# A nanobody against SH3 domain-binding glutamic acid-rich-like protein

An aspartate sits in a loop of the SH3 domain-binding glutamic acid-rich-like protein, with a glutamate on one side and a phenylalanine on the other. Our starting nanobody meets it in three ways: with a salt bridge, a backbone hydrogen bond and the packing of an arginine. From there the interface spreads over the target's helices, a strand and its N-terminus.

Target: MVIKVFIASSSGSTAIKKQQQDIMGFLTVNKIDFEECDIVTSEDNRKWMREHVPEDFRPTTGVPLPPQIFNEEHYCGNYEAFFDAREEHAVYAFLGLTAPPGSKEAEALTRREQQ

Starting nanobody: QVQLVESGGGLVQAGGTLKLSCAASGSISSFFTMAWYRQAPGKQRELVASINVISLTRYADSVKGRFTISKDNAENTLYLRMNSLKPEDTAVYYCKATQPLDEKWYDYWGQGTQVTVSS

The structures and binding effects described here all come from prediction, and none has been measured. Residues are numbered sequentially along each chain, with no antibody numbering scheme. Each candidate mutates the nanobody and is compared with the reference, the best design so far, which at first is the starting sequence.

## CDR3 and the target's N-terminus

The first candidate is K104R, at a CDR3 lysine that only grazes the target's M1. Computed binding holds steady, and the reference stays. The arginine grazes M1 too, so this swap of one positive side chain for another probably changes little that the target encounters.

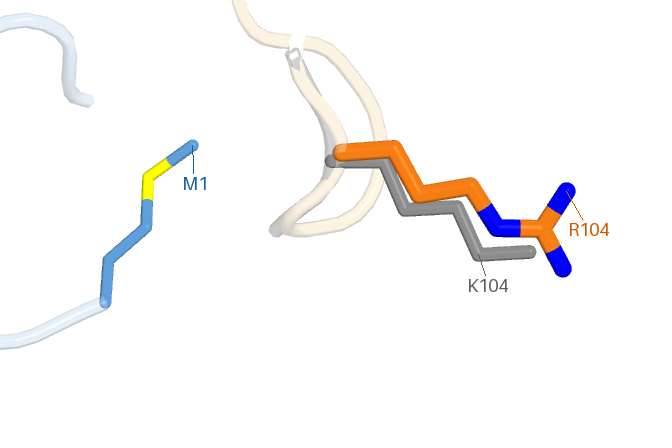
K104R beside the target's M1, with the old side chain in gray, the new one in orange and the target in blue. Only one of the repeated predictions is pictured each time, with dashes for its possible hydrogen bonds; the text goes by what most predictions agree on, which may be fewer bonds.

Y59L/P100I changes two loops at once. In CDR2, Y59 hydrogen-bonds through its backbone to the target's D56, the loop aspartate, while in CDR3, P100 rests on the target's M1 and G96. Computed binding goes down sharply, and the pair is discarded. No reliable pose emerges. Proline restrains a backbone and a tyrosine ring can support a fold, so either loss could be responsible.

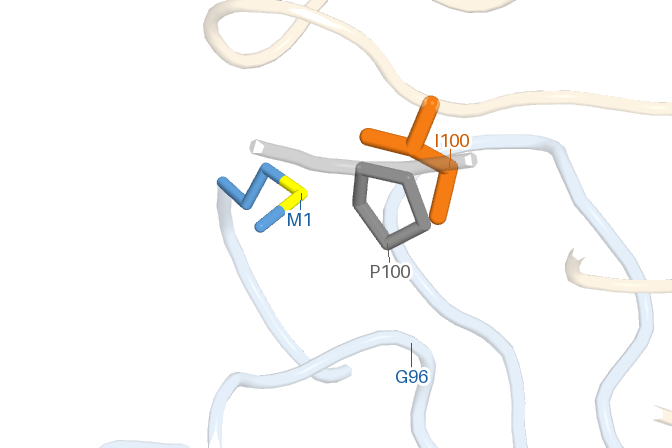
P100I with the target's M1 and G96.

## CDR1 and the C-terminal helix

S30E replaces a CDR1 serine that lies against the target's L109. Computed binding goes down, so the serine stays. The glutamate still reaches L109, but it also brings a negative charge close to the target's E113. Repulsion between the two carboxylates is the likely cost.

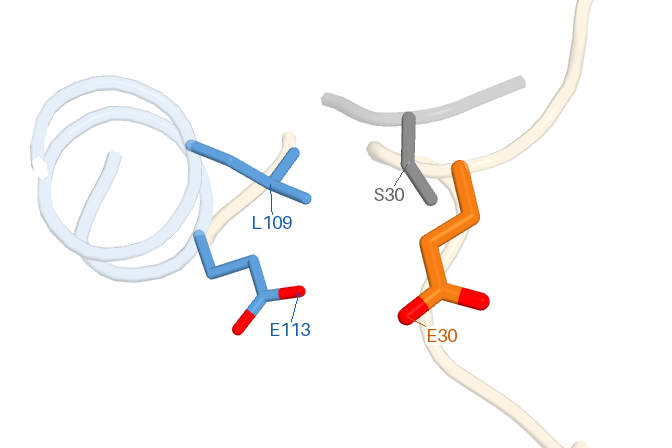
S30E with the target's L109 and E113.

One position earlier, S29D mutates a serine that touches the target's R112. Here computed binding goes down, and the reference is unchanged. The aspartate does form a salt bridge with R112, but the nanobody's S27 loses its contact with the target's E113. An exposed ion pair may not repay the cost of shifting the loop or of bringing an acid toward E113.

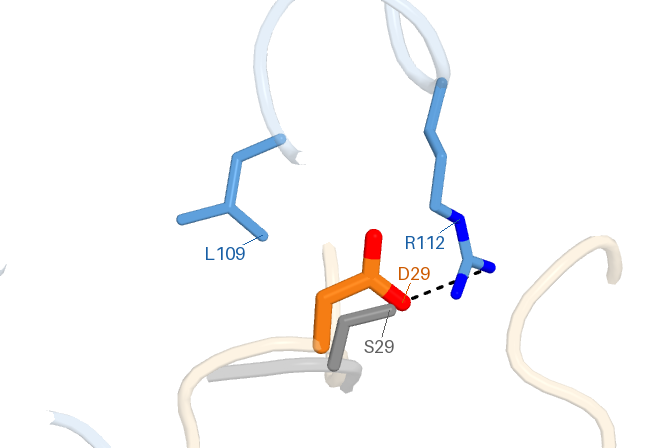
S29D with the target's L109 and R112.

S30L/L56F enlarges two side chains: S30, on the target's L109, and CDR2's L56, on the target's F57 and A81. The pair sends computed binding down and is set aside. Both new residues keep the old partners, and S27 again loses the target's E113. The added bulk seems to buy nothing, though the cost cannot be assigned to either mutation.

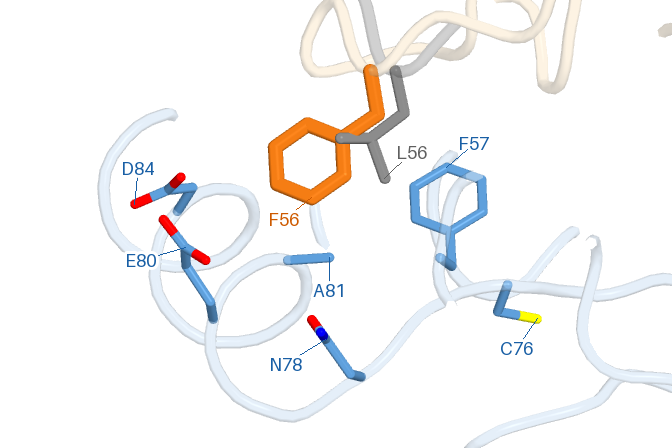
L56F among the target's F57, C76, A81 and D84.

## CDR2, from its tip to the acidic loop

In V53F, the mutated valine is one that nestles against the target's A93 and F94. Computed binding goes down a long way, and the valine is retained. The candidate has no dependable pose to inspect. A plausible reading is that a phenyl ring needs more room than this helical surface offers.

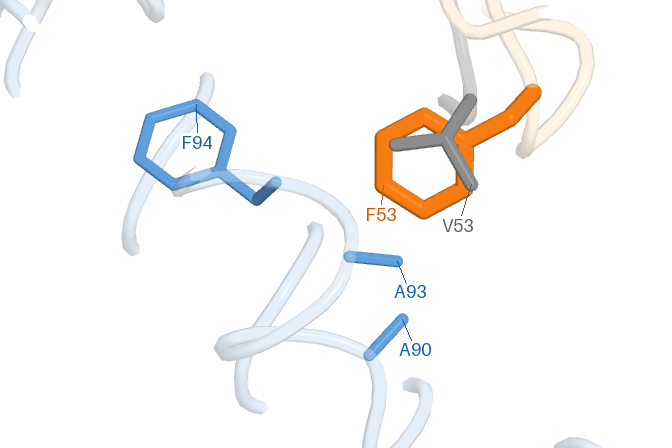
V53F with the target's A90, A93 and F94.

R58S shortens the arginine that lies along the target's P54, D56 and F57. Computed binding goes up, and this candidate becomes the reference. The serine gives up P54, stays against D56 and F57, and hydrogen-bonds to D56. The gain comes even though the nanobody's D61 now sits near the like charge of that aspartate. The arginine had no salt bridge here, so a small side chain may simply let the loop settle more comfortably.

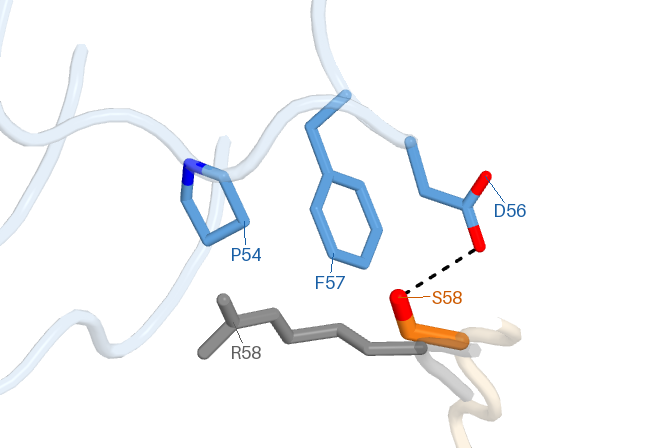
R58S with the target's P54, D56 and F57.

## Across CDR1 and CDR2

S30R returns to the serine on the target's L109. With it, computed binding goes up, and the mutation joins R58S in the reference. The arginine keeps L109, lies along the target's E113 and forms a salt bridge with it. Elsewhere, the nanobody's D61 is no longer close to the target's D56. Since glutamate at position 30 has the opposite effect, charge is the likely explanation: the long stem covers the leucine while the positive tip meets the acid.

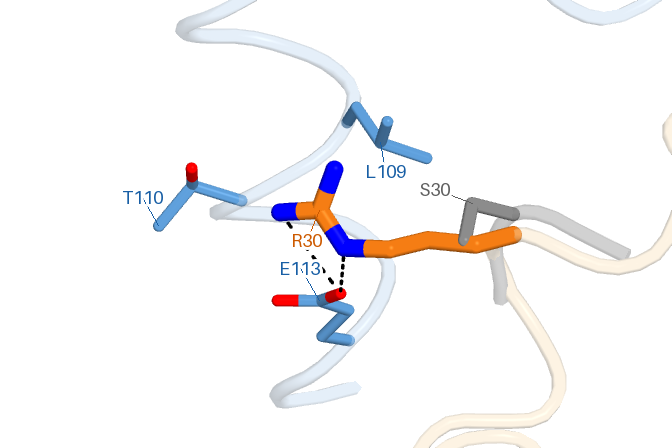
S30R with the target's L109, T110 and E113.

Next comes S29A/L56I. In the current reference, S29 touches the target's E113 and L56 touches the target's F57. Computed binding goes up, and both mutations are carried forward. A29 stays on E113, while I56 reaches the target's A81 as well as F57.

The surrounding contacts shift too. The nanobody's N73 gains a hydrogen bond to the backbone of the target's R112, I54 trades the target's A81 and F94 for D84, and V53 also leaves F94. The benefit may come from this reseating as a whole, and neither mutation can be credited alone.

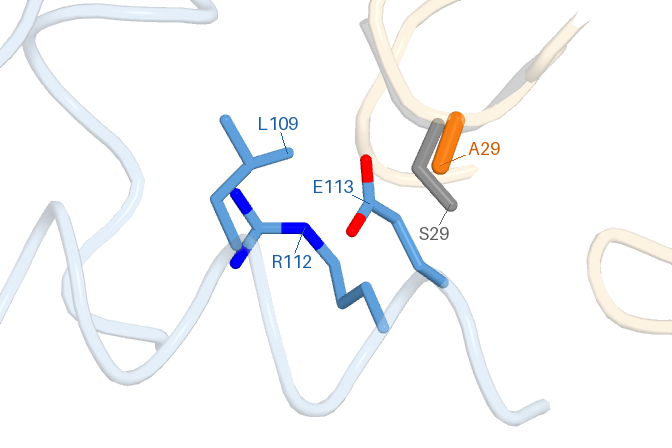
S29A with the target's L109, R112 and E113.

F32Y adds a hydroxyl to the CDR1 ring that sits on the target's H74, C76 and G96. Computed binding goes down, and phenylalanine stays. The tyrosine hydrogen-bonds to the backbone of the target's Y75 and keeps G96, but loses H74 and C76, while the nanobody's I54 loses the target's E88. Satisfying the hydroxyl appears to pull the ring out of a better packed position.

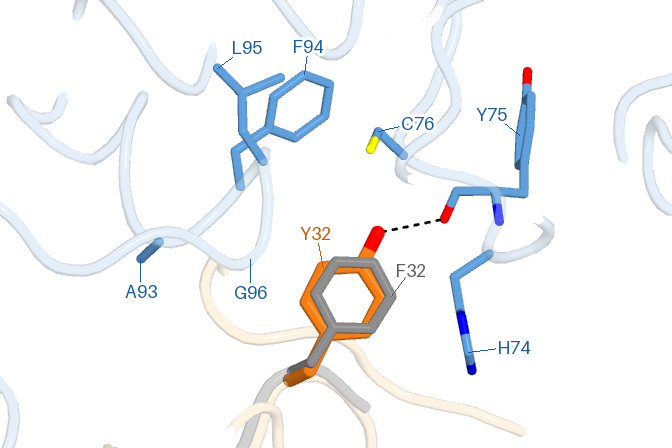
F32Y with the target's H74, Y75, C76 and G96.

S58T adds a methyl group to the serine that touches the target's D56 and F57 and hydrogen-bonds to D56. Computed binding barely moves, so the reference keeps serine. Threonine touches both residues without making the hydrogen bond. That suggests the earlier gain at this position owes more to replacing arginine with something small than to the bond itself.

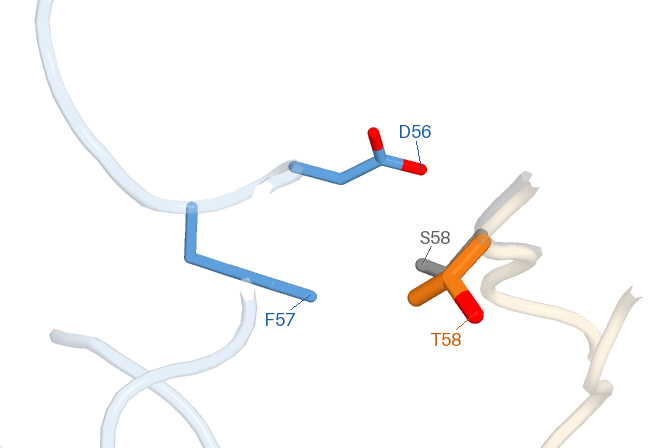
S58T with the target's D56 and F57.

A29E/F32L alters both the alanine on the target's E113 and the ring on the target's H74, C76 and G96. Computed binding goes down steeply, and neither mutation is kept. No trustworthy pose is found. An acid next to E113 could be repelled, and leucine could fail to fill the ring's place, but this candidate cannot separate the two.

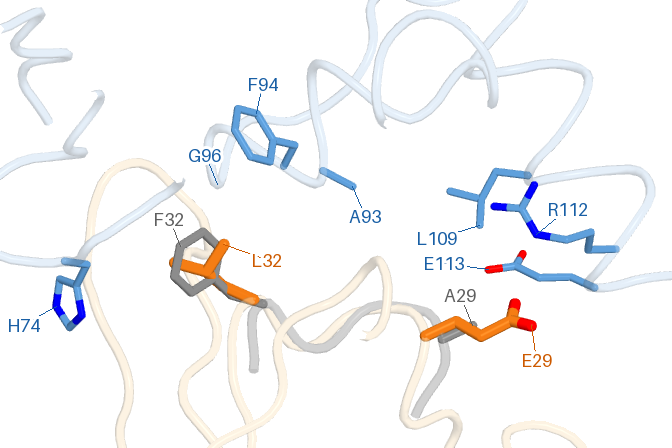
A29E/F32L with the target's H74, G96, R112 and E113.

## The CDR2 tip and CDR3

I54S/E103L pairs a mutation in CDR2, where I54 lies across the target's D84, A85 and E88, with one in CDR3, where E103 just brushes the target's M1. Computed binding goes down, and the reference stands. L103 remains marginal at M1, and S54 only skims the target's C76 and F94.

The nanobody shifts. Its N52 and I56 pick up the target's Y75 and its K64 pairs with the target's E55, but S27 and A29 lose the target's E113 and I56 loses A81. Removing isoleucine's bulk from the helix is the likelier cause, though it is not tested alone.

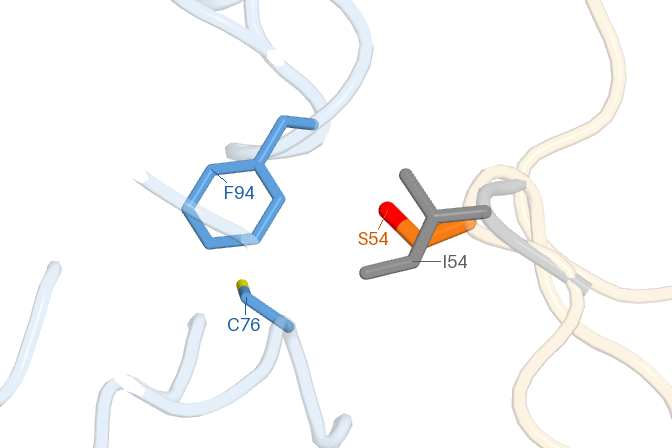
I54S with the target's C76 and F94, the old nanobody laid onto the new pose.

I54F/P100R changes that same isoleucine along with the proline on the target's M1 and G96. This time computed binding goes down heavily, and the candidate is dropped. F54 touches the target's A85, A90 and F94, and R100 keeps only G96. The nanobody's I56 loses the target's A81, and W105 loses M1. Two larger side chains may be prying their neighbours away from the surface.

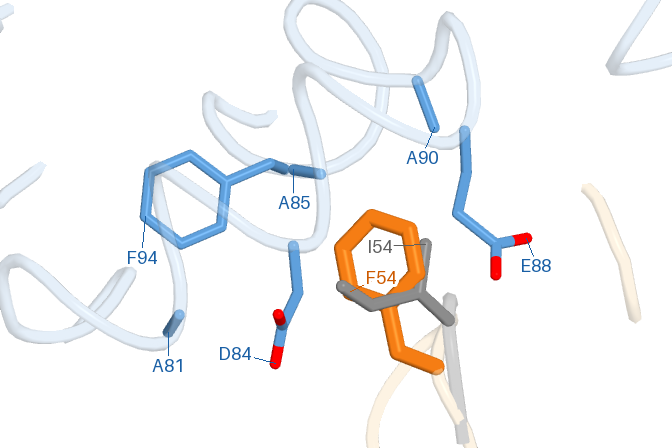
I54F with the target's D84, A85, E88, A90 and F94.

## Around the target's D56 and H74

Y59F removes the hydroxyl from the tyrosine whose backbone bonds to the target's D56. Computed binding is essentially unchanged, and tyrosine stays in the reference. F59 makes the same bond, as one would expect of an interaction that uses the main chain.

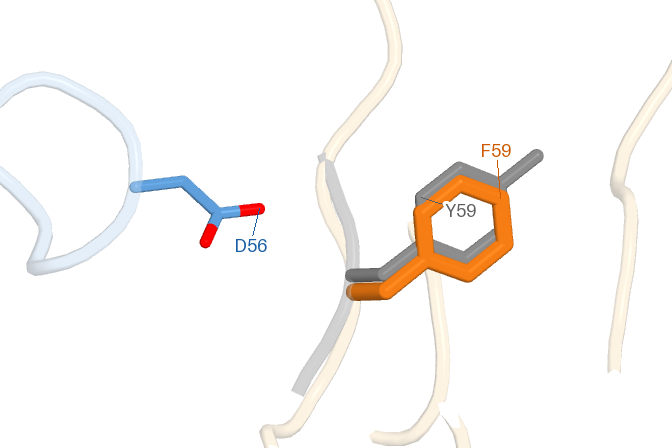
Y59F with the target's D56.

T57S trims a CDR2 threonine that makes only glancing contact with the target's D56 and F57. Computed binding stays level, and the mutation is not adopted. Serine is just as peripheral, so the methyl group probably contributes little.

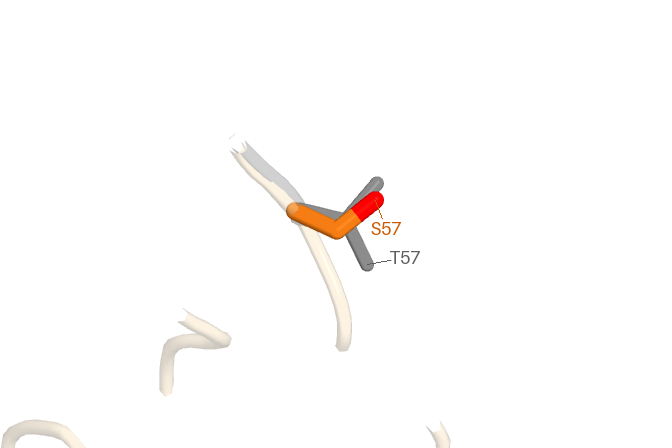
T57S, with no target residue close enough to be drawn.

T57Q puts a longer polar side chain in place of the same lightly engaged threonine. There is no real change in computed binding, and the reference remains. Glutamine also barely reaches the target's D56 and F57, which suggests that side chains here point away from the interface.

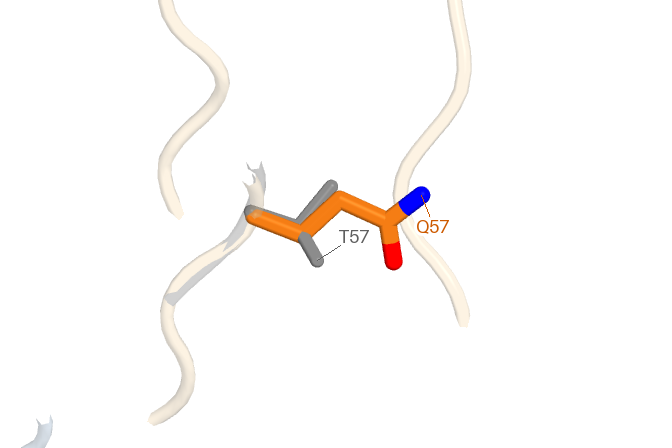
T57Q, with no target residue close enough to be drawn.

S58Y/W105S mutates the serine on the target's D56 and F57 together with the CDR3 tryptophan, which covers the target's M1, N71 and H74 and hydrogen-bonds to E72 and H74. Computed binding goes down by a wide margin, and both original residues stay. Y58 keeps only F57, and S105 has no stable contact. CDR3 rearranges: P100 leaves the target's M1 and G96, while L101 moves onto N71 and H74 and forms a backbone hydrogen bond with G96. These new contacts apparently cannot make up for the missing indole, the bulk at position 58, or both.

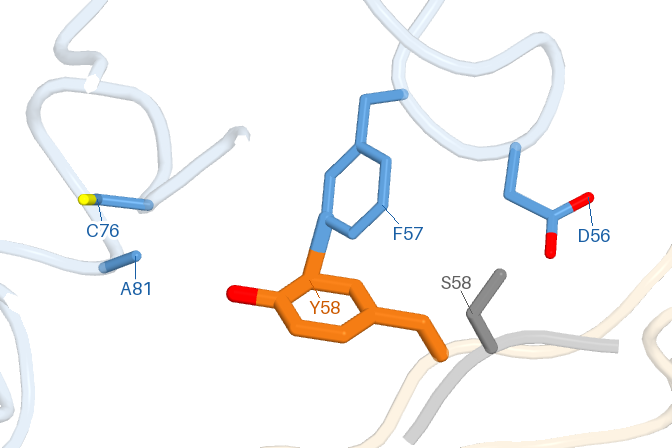
S58Y with the target's D56, F57, C76 and A81.

S58E/W105Q tries an acid in place of that serine and an amide in place of that tryptophan. Again computed binding goes down sharply, leaving the reference as it is. E58 touches only the target's P54, and Q105 finds no lasting partner. The nanobody's F32 and V53 gain the target's F94 and I54 gains A81, but R30 loses its salt bridge, N73 its hydrogen bond and P100 its contact with the target's M1. Losing tryptophan is common to both double mutants, yet an acid facing the target's D56 could also be costly.

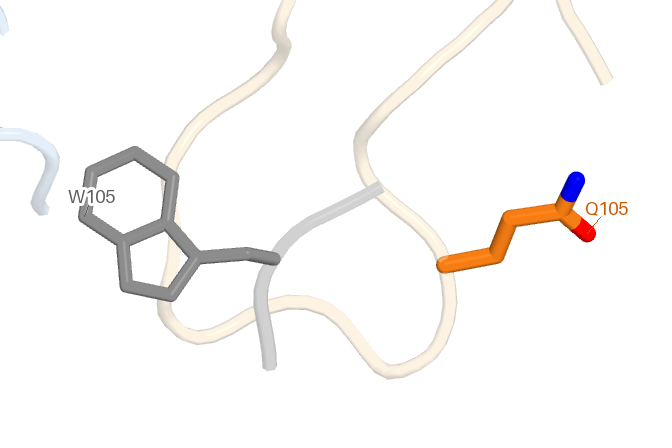
W105Q, the old nanobody laid onto the new pose, with no target residue close enough to be drawn.

## What the target wants from a binder

The best design overall carries S29A/S30R/L56I/R58S. Its computed binding is far above that of the start, and its interface is predicted with confidence.

Final nanobody: QVQLVESGGGLVQAGGTLKLSCAASGSIARFFTMAWYRQAPGKQRELVASINVISITSYADSVKGRFTISKDNAENTLYLRMNSLKPEDTAVYYCKATQPLDEKWYDYWGQGTQVTVSS

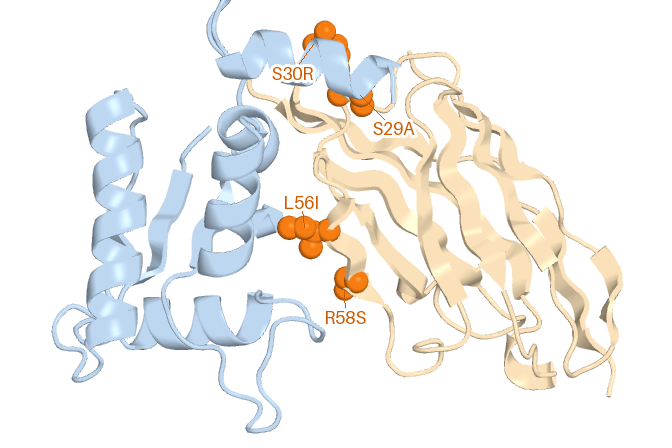
The final complex, with the target in pale blue, the nanobody in pale orange and the side chains that differ from the start as orange spheres.

At the target's C-terminal helix, the predictions favor arginine at nanobody position 30, covering the target's L109 and pairing with E113. The nanobody's S27 and N73 add hydrogen bonds, and a small neutral residue suits position 29. Every candidate with an acid at 29 or 30 loses computed binding, even when it makes a salt bridge.

At the target's D56 and F57, they favor a small side chain at position 58, serine or threonine, alongside the backbone bond from position 59 and the salt bridge from K64. Tyrosine and phenylalanine serve equally at 59, and positions 57 and 104 tolerate the swaps tried.

Between these patches, the predictions favor compact hydrophobic residues at 53, 54 and 56, and phenylalanine without a hydroxyl at 32. In CDR3, P100 and W105 cover the target's M1, G96 and the stretch from N71 to H74, and both look worth keeping, although neither is mutated alone. Aromatic rings at 53, 54, 56 or 58 are best avoided, with the evidence clearest at 53, the only one of these where a ring is tried by itself.